# Mutating a nanobody against a Paenibacillus DUF2642 protein

The target was a DUF2642 domain-containing protein from Paenibacillus. Its site for the binder, a 123-residue nanobody, combined helix, strand and loop residues.

Target sequence: MQPNMQASMQPNMPPHMQPHMHHKPLVVHPVDHCVVETLKSLIGKCVLLETTRGKVEGIVCDCKPDHVILQCRGKNFYVRIFEIVWIMPE

Starting nanobody: EVQVVESGGGLVQPGGSLRLSCAASGFTLSGVEQHIAWYRQAPGNQHERVAIISDGGTTYYPDSVKGRFTISRDNAKNTGYLQMNSLKSEDTAVYYCARILIYIDTGIRFTYWGQGTQVTVSS

Computed backbone of the complex, before any changes:
């Protein structure tokens, strides 16, 4: 288990040869852009989603980069996009 | 009782701009999620949804208008807007506003349509 992803400097290097410490690492957040755009195109429409834990049917109310919001019988289902296997528009 | 009324259509030159408005009354937004969409239909074609804005503010546009059309909403006035820039002759159509209401208690969906407003882009 990695308790901290930050790398430490090697203090014994000569100062002009030490890596320049940029305290702003590049952060990459994987986003399935094609699935997100597909779900956005379906806002207001009914879909059936297969998730890794079963099927959910509802009206697409919104889509964020990491989840889609379905309205199903008075409840909002917040489905992680990573858990979606397929999308069936109806 | 429910009214959805489009305005702002007209004749415009290619490359020009128009701003459509969609005013609605006769329903409350309490207990309702409302999405606002604009559709268009040219003679001989199926209608096409050219913009949608979700209750939470997420927008979507098809490639045919992306970058040229901008949907927005003013919930205090219960009014939606479609800003259409860089208009082309292919944009000539009747434009319809749709109000998609989803009742939070039941999930029941009603869609209210306006009468349409003509947009003509003369070549």
């Amino acid at each position: 288990m990695q308790p901290n992803m930050q790398a430490s400097m090697q203090p014994n290097m000569p100062p002009h040869m030490q890596p320049h410490m940029h305290h702003k690492p590049l952060v990459v957040h994987p986003v399935d852009h094609c699935v997100v755009e597909t779900l956005k195109s379906l806002i207001g429409k009914c879909v059936l989603l297969e998730t890794t834990r079963g099927k959910v049917e509802g009206i697409v109310c919104d889509c964020k980069p990491d989840h889609v919001i379905l309205q199903c019988r008075g409840k909002n289902f917040y489905v992680r996009i990573f858990e979606i296997v397929w999308i069936m528009p109806e | 009782e429910v009214q959805v009324v489009e305005s702002g259509g007209g004749l415009v030159q290619p490359g020009g701009s128009l701003r459509l408005s969609c005013a609605a009354s006769g329903f409350t937004l309490s207990g309702v999620e409302q999405h606002i969409a604009w559709y268009r239909q040219a003679p001989g074609n199926q209608h096409e949804r050219v913009a949608i804005i979700s209750d939470g503010g997420t927008t979507y546009y098809p490639d045919s208008v992306k970058g040229r059309f901008t949907i927005s909403r003013d919930n205090a006035k219960n009014t939606g807007y479609l800003q259409m820039n860089s208009l082309k002759s292919e944009d000539t159509a009747v434009y319809y506003c749709a109000r998609i209401l989803i009742y939070i208690d039941t999930g029941i969906r009603f869609t209210y349509w306006g009468q349409g407003t003509q947009v003509t882009v003369s070549s």

Numbering is sequential along each chain rather than by an antibody scheme. The site included target residues E37, K40 to K45, I59 to K64 and Q71 to N76. Each variant was built on the running best, initially the starting nanobody, and compared with it. All structures and outcomes were computed, and none was measured.

## R109K

With R109K, the nanobody was predicted to bind more loosely. In CDR3, R109 had hydrogen-bonded to the backbone of target G44 and rested against target I59. Lysine keeps the positive charge but is shorter and has fewer hydrogen-bond donors, which may have mattered here. The variant could not be placed reliably, so its contacts were unknown.

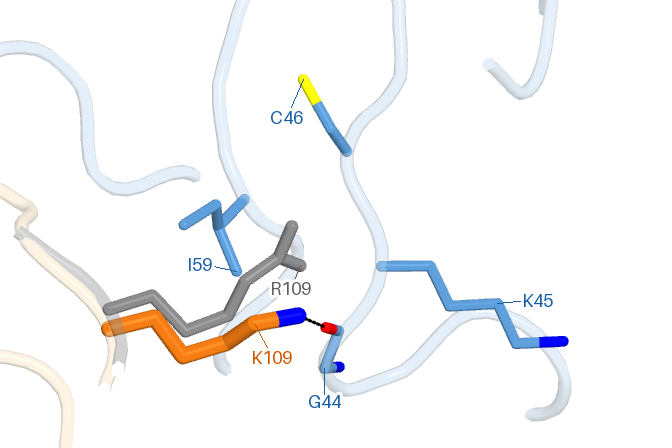
R109K near target G44, K45, C46 and I59, with the old side chain in gray, the new one in orange and target residues in blue. In every panel, a dashed line is a polar contact in that particular model; the text follows the consensus of the predictions, so the two can differ.

## T58H/Y60T

For T58H/Y60T, predicted binding was far lower. In CDR2, T58 had touched target K40 and I43 and hydrogen-bonded to target D62, while Y60 had lain against target K40 and S41. No dependable pose emerged for the variant. Crowding from histidine or loss of the tyrosine ring could have been responsible, but the two effects could not be separated.

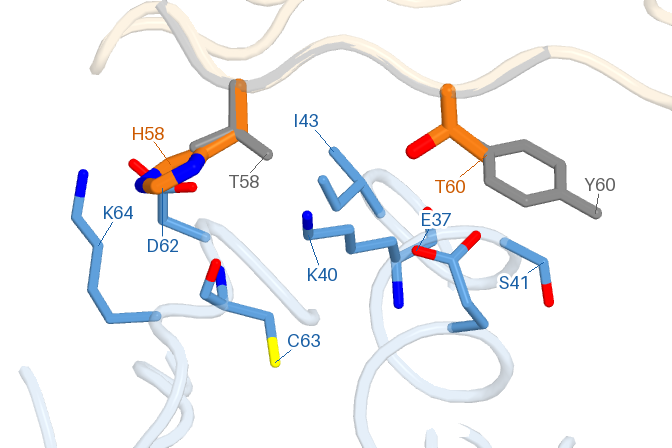
T58H/Y60T laid onto the earlier design's pose, near target K40, S41, I43 and D62.

## T106I/G107L

For modelled binding, T106I/G107L was very harmful. In CDR3, T106 had made a backbone-to-backbone hydrogen bond with target G74, and G107 had grazed target I59, Q71, R73 and G74. Two bulky hydrophobic residues may not have fitted this close approach, although the variant's pose was too uncertain to tell.

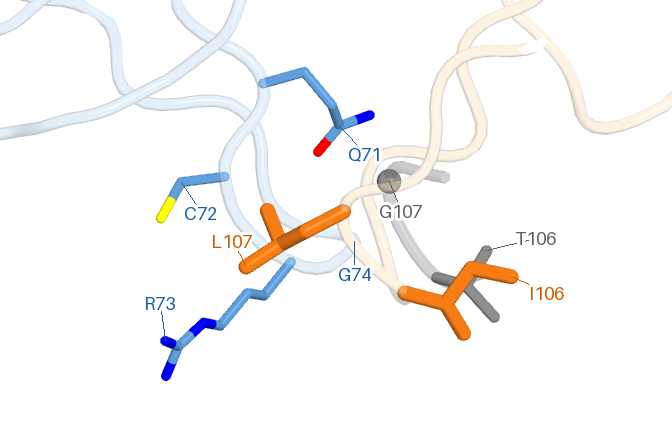
T106I/G107L laid onto the earlier design's pose, beside target Q71, C72, R73 and G74.

## H35L/R109K

Against the running best, H35L/R109K won by a wide margin on predicted binding, and both mutations were carried forward. In CDR1, H35 had contacted target I43 and C61, whereas L35 settled against I43 alone. Binder K109 kept arginine's contacts with target G44 and I59. Elsewhere, binder S54 shifted from target I43 to D62, binder I102 reached target C61, and binder I104 gained a backbone hydrogen bond to target Q71.

Since R109K alone had been unfavorable, the gain most likely came from H35L. A nonpolar leucine plausibly suited the hydrocarbon side chain of target I43 better than a polar histidine did.

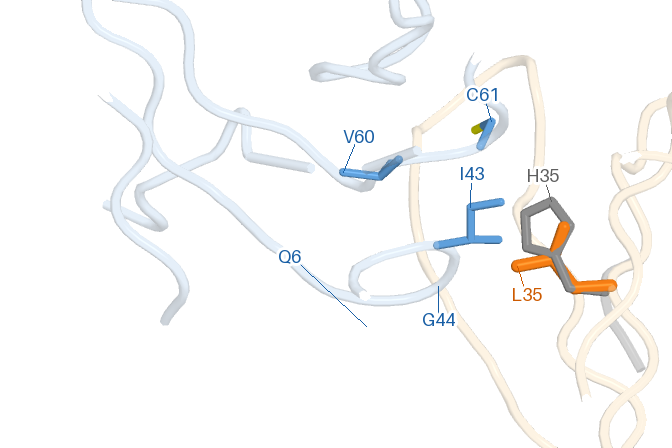
H35L with target I43, G44, V60 and C61.

## L35F

When introduced into this binder, L35F severely impaired predicted binding. F35 touched more of the target than leucine had, adding G44 and C61 to I43. However, binder S54 lost its hold on target D62, hydrogen bond included, and binder I102 left target C61. The rigid ring may have been too large to fit without displacing its neighbors.

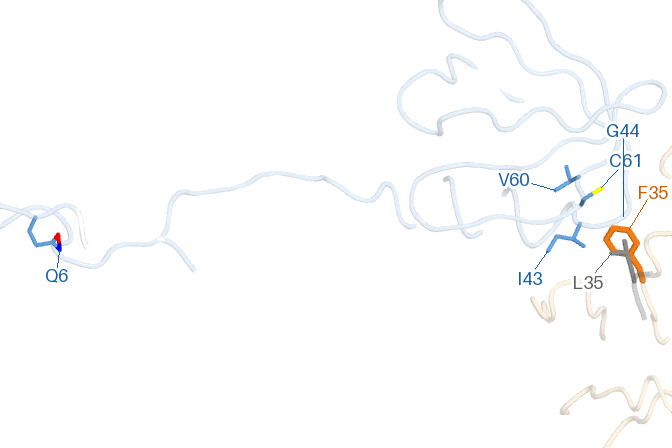
L35F with target I43, G44, V60 and C61.

## S54N

In a word, the prediction for S54N was worse. In CDR2, S54 had sat against target D62 and hydrogen-bonded to it. Asparagine kept that bond and added another to the backbone of target C61. Nearby, binder E33 met target C61 as binder I102 left it, and binder T58 traded packing against target K40 for D62. Accommodating the larger side chain may have cost more than the extra bond returned.

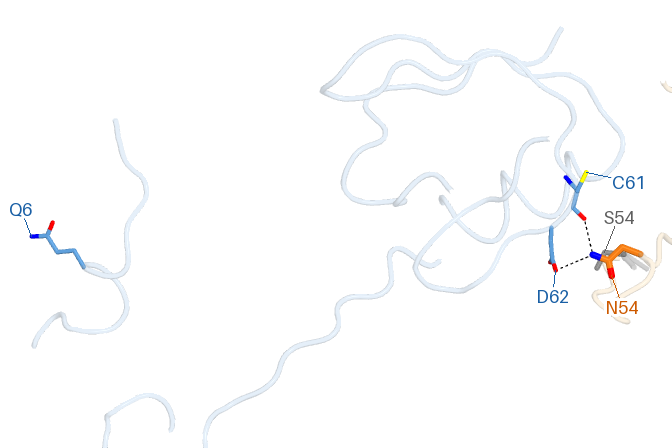
S54N beside target Q6, C61 and D62.

## Y103D

With Y103D, the nanobody was predicted to bind more tightly, and this variant became the running best. Tyrosine and aspartate alike only brushed target Q71 from this CDR3 position, and the one change elsewhere was that binder I102 lost contact with target C61. The contacts did not explain the improvement.

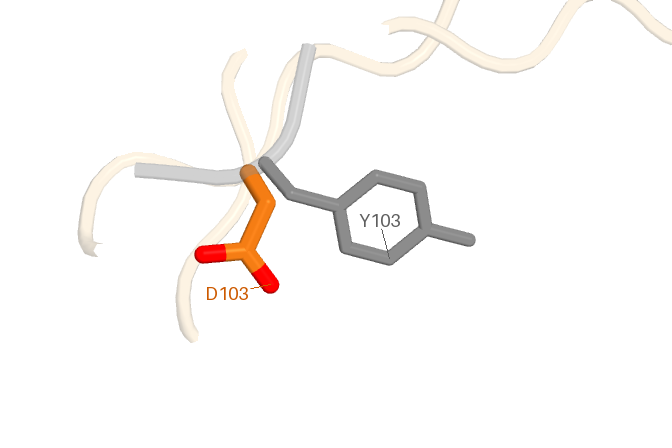
Y103D, with no target residue close enough to be drawn.

## K109L

For K109L, computed binding was much lower. Leucine still leaned on target I59, but its side chain could not replace lysine's hydrogen bond to the backbone of target G44. Binder E33 gained a hydrogen bond to target N76, and framework R49 no longer sat near the like-charged target K45, yet neither change compensated. Both arginine and lysine had bonded to G44, which suggested that position 109 needed a long hydrogen-bond donor.

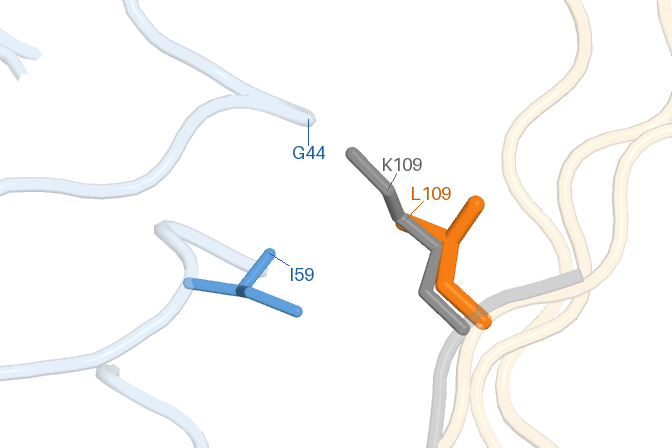
K109L beside target G44 and I59.

## I104L/D105I

Against the running best, I104L/D105I roughly tied on predicted binding and was not kept. Binder I104's backbone hydrogen bond to target Q71 gave way to faint contact between L104 and target Q71 and G74. At binder position 105, aspartate had skimmed target G74, and isoleucine skimmed R73 and G74. This stretch of CDR3 seemed tolerant, though opposing effects could have cancelled.

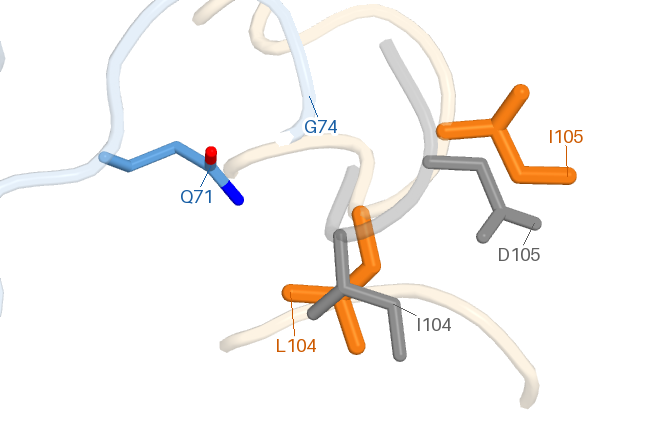
I104L/D105I near target Q71 and G74.

## G107K

Introducing G107K sharply weakened modelled binding. Where glycine had made only glancing contacts, lysine pressed against target C72 and R73, and the backbone hydrogen bond between binder T106 and target G74 disappeared. Binder R49 also moved away from target K45. A long, positive side chain may have crowded the target's loop while bringing a like charge toward R73.

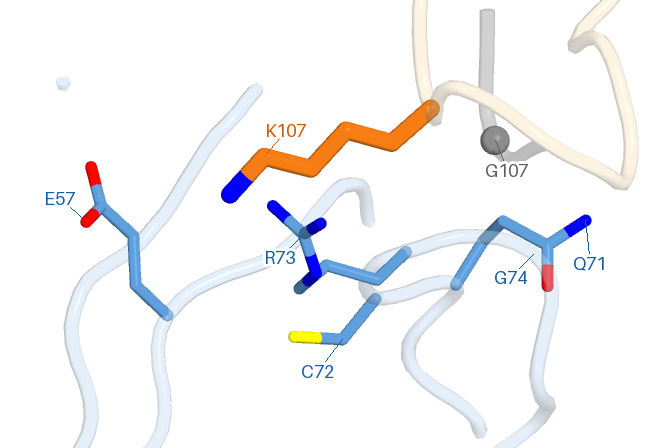
G107K with target E57, Q71, C72, R73 and G74.

## S54Y/T106S

The short verdict on S54Y/T106S was far worse predicted binding. Binder S54 had hydrogen-bonded to target D62, and binder T106 to target G74, but the variant had no trustworthy pose. Serine could in principle preserve a bond made through the backbone, so the bulky tyrosine was the likelier cause, although neither mutation was tested alone.

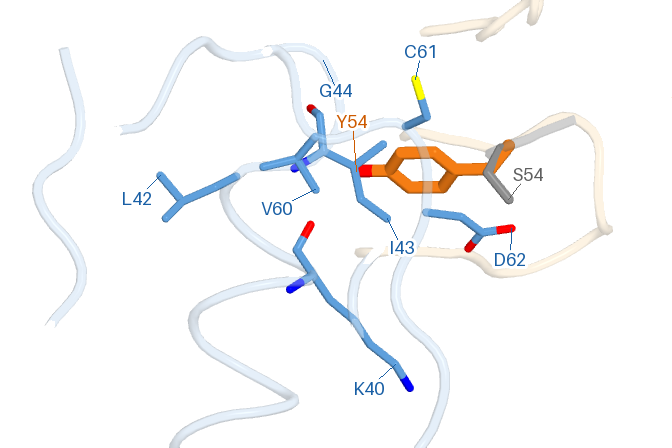
S54Y laid onto the earlier design's pose, near target K40, I43, C61 and D62.

## Y60M

With Y60M, the nanobody was expected to bind far more loosely. Methionine lay against target K40 and S41 just as tyrosine had, and the only other change separated the like charges of binder R49 and target K45. The contacts therefore offered no clear explanation. Perhaps a flat, rigid ring covered this helical surface better than a flexible chain could.

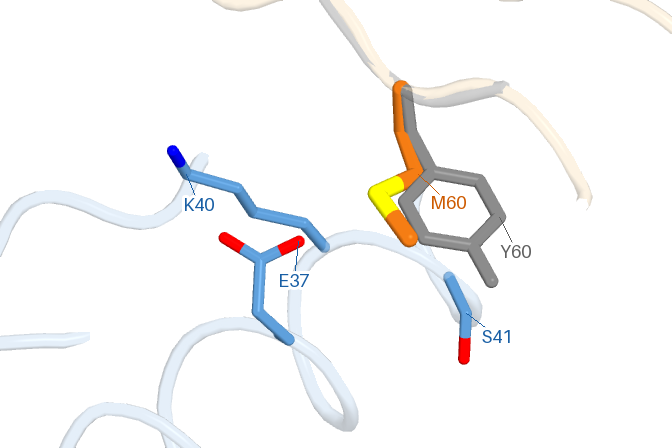
Y60M beside target E37, K40 and S41.

## I102V

For I102V, predicted binding was lower. Valine retained isoleucine's contacts with target I59 and Q71 and even added C61, but binder T106 lost its backbone hydrogen bond to target G74. With one carbon fewer, valine may have filled the space less snugly and let CDR3 shift.

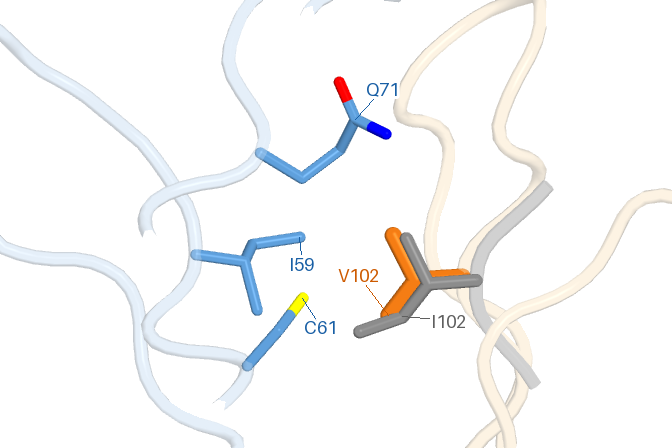
I102V with target I59, C61 and Q71.

## G107S

For computed binding, G107S was beneficial, and it joined the running best. Glycine had only grazed target I59, Q71 and G74. Serine nestled against target Q71 and C72 and hydrogen-bonded to Q71 and to the backbone of R73 and G74.

Binder T106 lost its bond to target G74, as it had with G107K, but here new hydrogen bonds took its place. A small hydroxyl-bearing side chain apparently suited a tight, polar space that lysine, and possibly leucine, had overfilled.

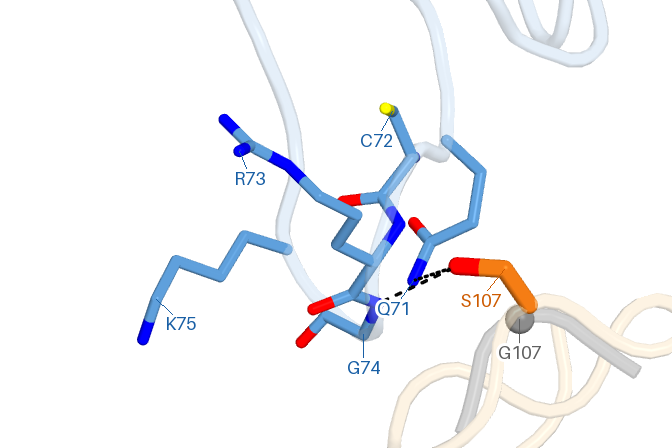
G107S with target Q71, C72, R73, G74 and K75.

## S54H

Against the running best, S54H lost heavily on predicted binding. Serine had hydrogen-bonded to target D62, while the histidine variant could not be positioned with confidence. Histidine can form hydrogen bonds too, so size was the more plausible problem. That reading also fitted the earlier losses with asparagine and the tyrosine-containing pair.

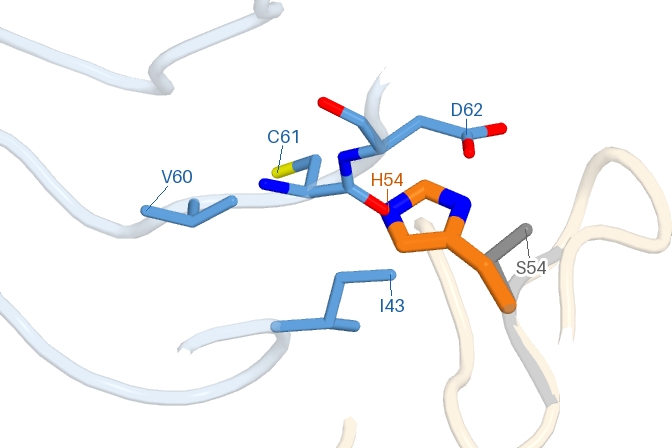
S54H laid onto the earlier design's pose, near target I43, V60, C61 and D62.

## T58I

When introduced into this binder, T58I greatly impaired predicted binding. Threonine had combined contact with target K40 and I43 with a hydrogen bond to target D62. Isoleucine touched target K40, D62 and K64, giving up both I43 and the hydrogen bond. Replacing a hydroxyl with hydrocarbon beside a charged carboxylate was probably costly.

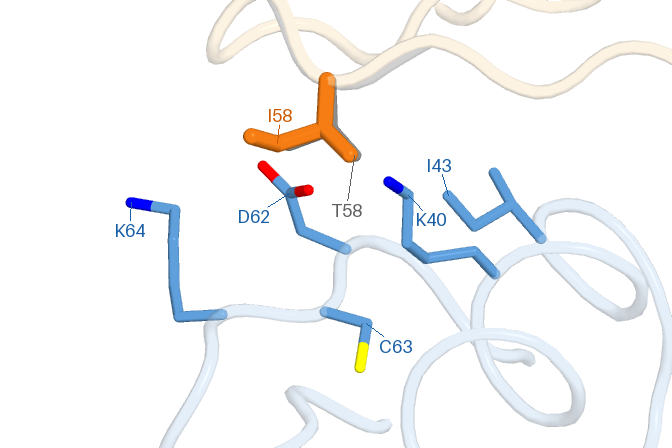
T58I with target K40, I43, D62 and K64.

## D105S

Summed up in a word, the predicted effect of D105S was neutral, and the running best stayed unchanged. Aspartate and serine both made only marginal contact with target Q71 and G74. As with I104L/D105I, removing the negative charge at binder position 105 seemed to matter little.

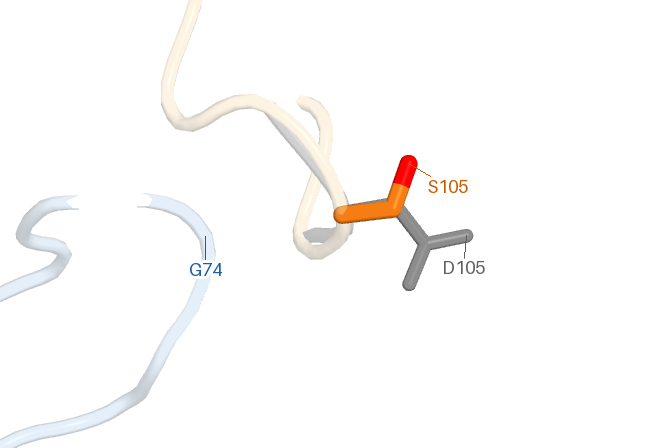
D105S near target G74.

## The best design and what this target wants

The best design carried H35L/Y103D/G107S/R109K. It had a confidently modelled interface and was predicted to bind far better than the starting nanobody.

Final sequence: EVQVVESGGGLVQPGGSLRLSCAASGFTLSGVEQLIAWYRQAPGNQHERVAIISDGGTTYYPDSVKGRFTISRDNAKNTGYLQMNSLKSEDTAVYYCARILIDIDTSIKFTYWGQGTQVTVSS

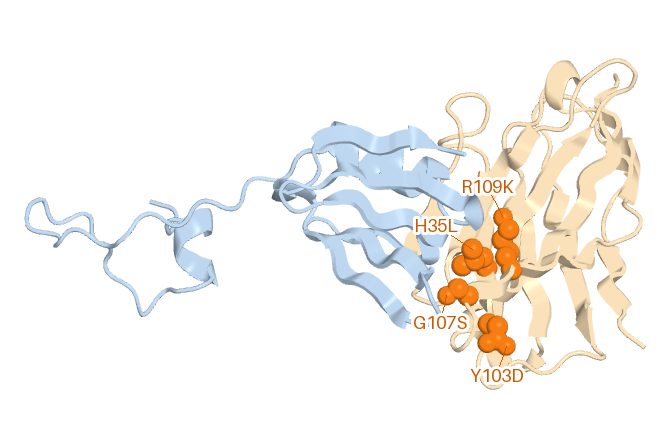
The whole final complex, with the target in pale blue, the binder in pale orange and the side chains that differ from the start as orange spheres.

The predictions favored well-fitted aliphatic side chains against the target's two isoleucines at the site. Binder L35 met target I43, alongside the untested I52, and binder I102 met target I59. Size appeared important, since phenylalanine at 35 and valine at 102 both did worse despite touching more target residues.

Around those contacts, the predictions favored small hydroxyl-bearing residues: binder S54 and T58 for target D62, and binder S107 for target Q71 and the neighboring loop backbone. They also preferred tyrosine at binder position 60, against the target's helix, and a long donor at 109 to reach the backbone of target G44. Lysine filled that role in the best design, though arginine had done better in their only direct comparison. Framework R49 hydrogen-bonded to the backbone of target S41 and I43 but was never varied.

At the edge of the interface, aspartate was favored over tyrosine at binder position 103 for reasons the contacts left unclear, while 105 tolerated change. The predictions argued against larger side chains at binder position 54, long or bulky ones at 107, and purely hydrophobic replacements for the hydrogen-bonding residues at 58 and 109.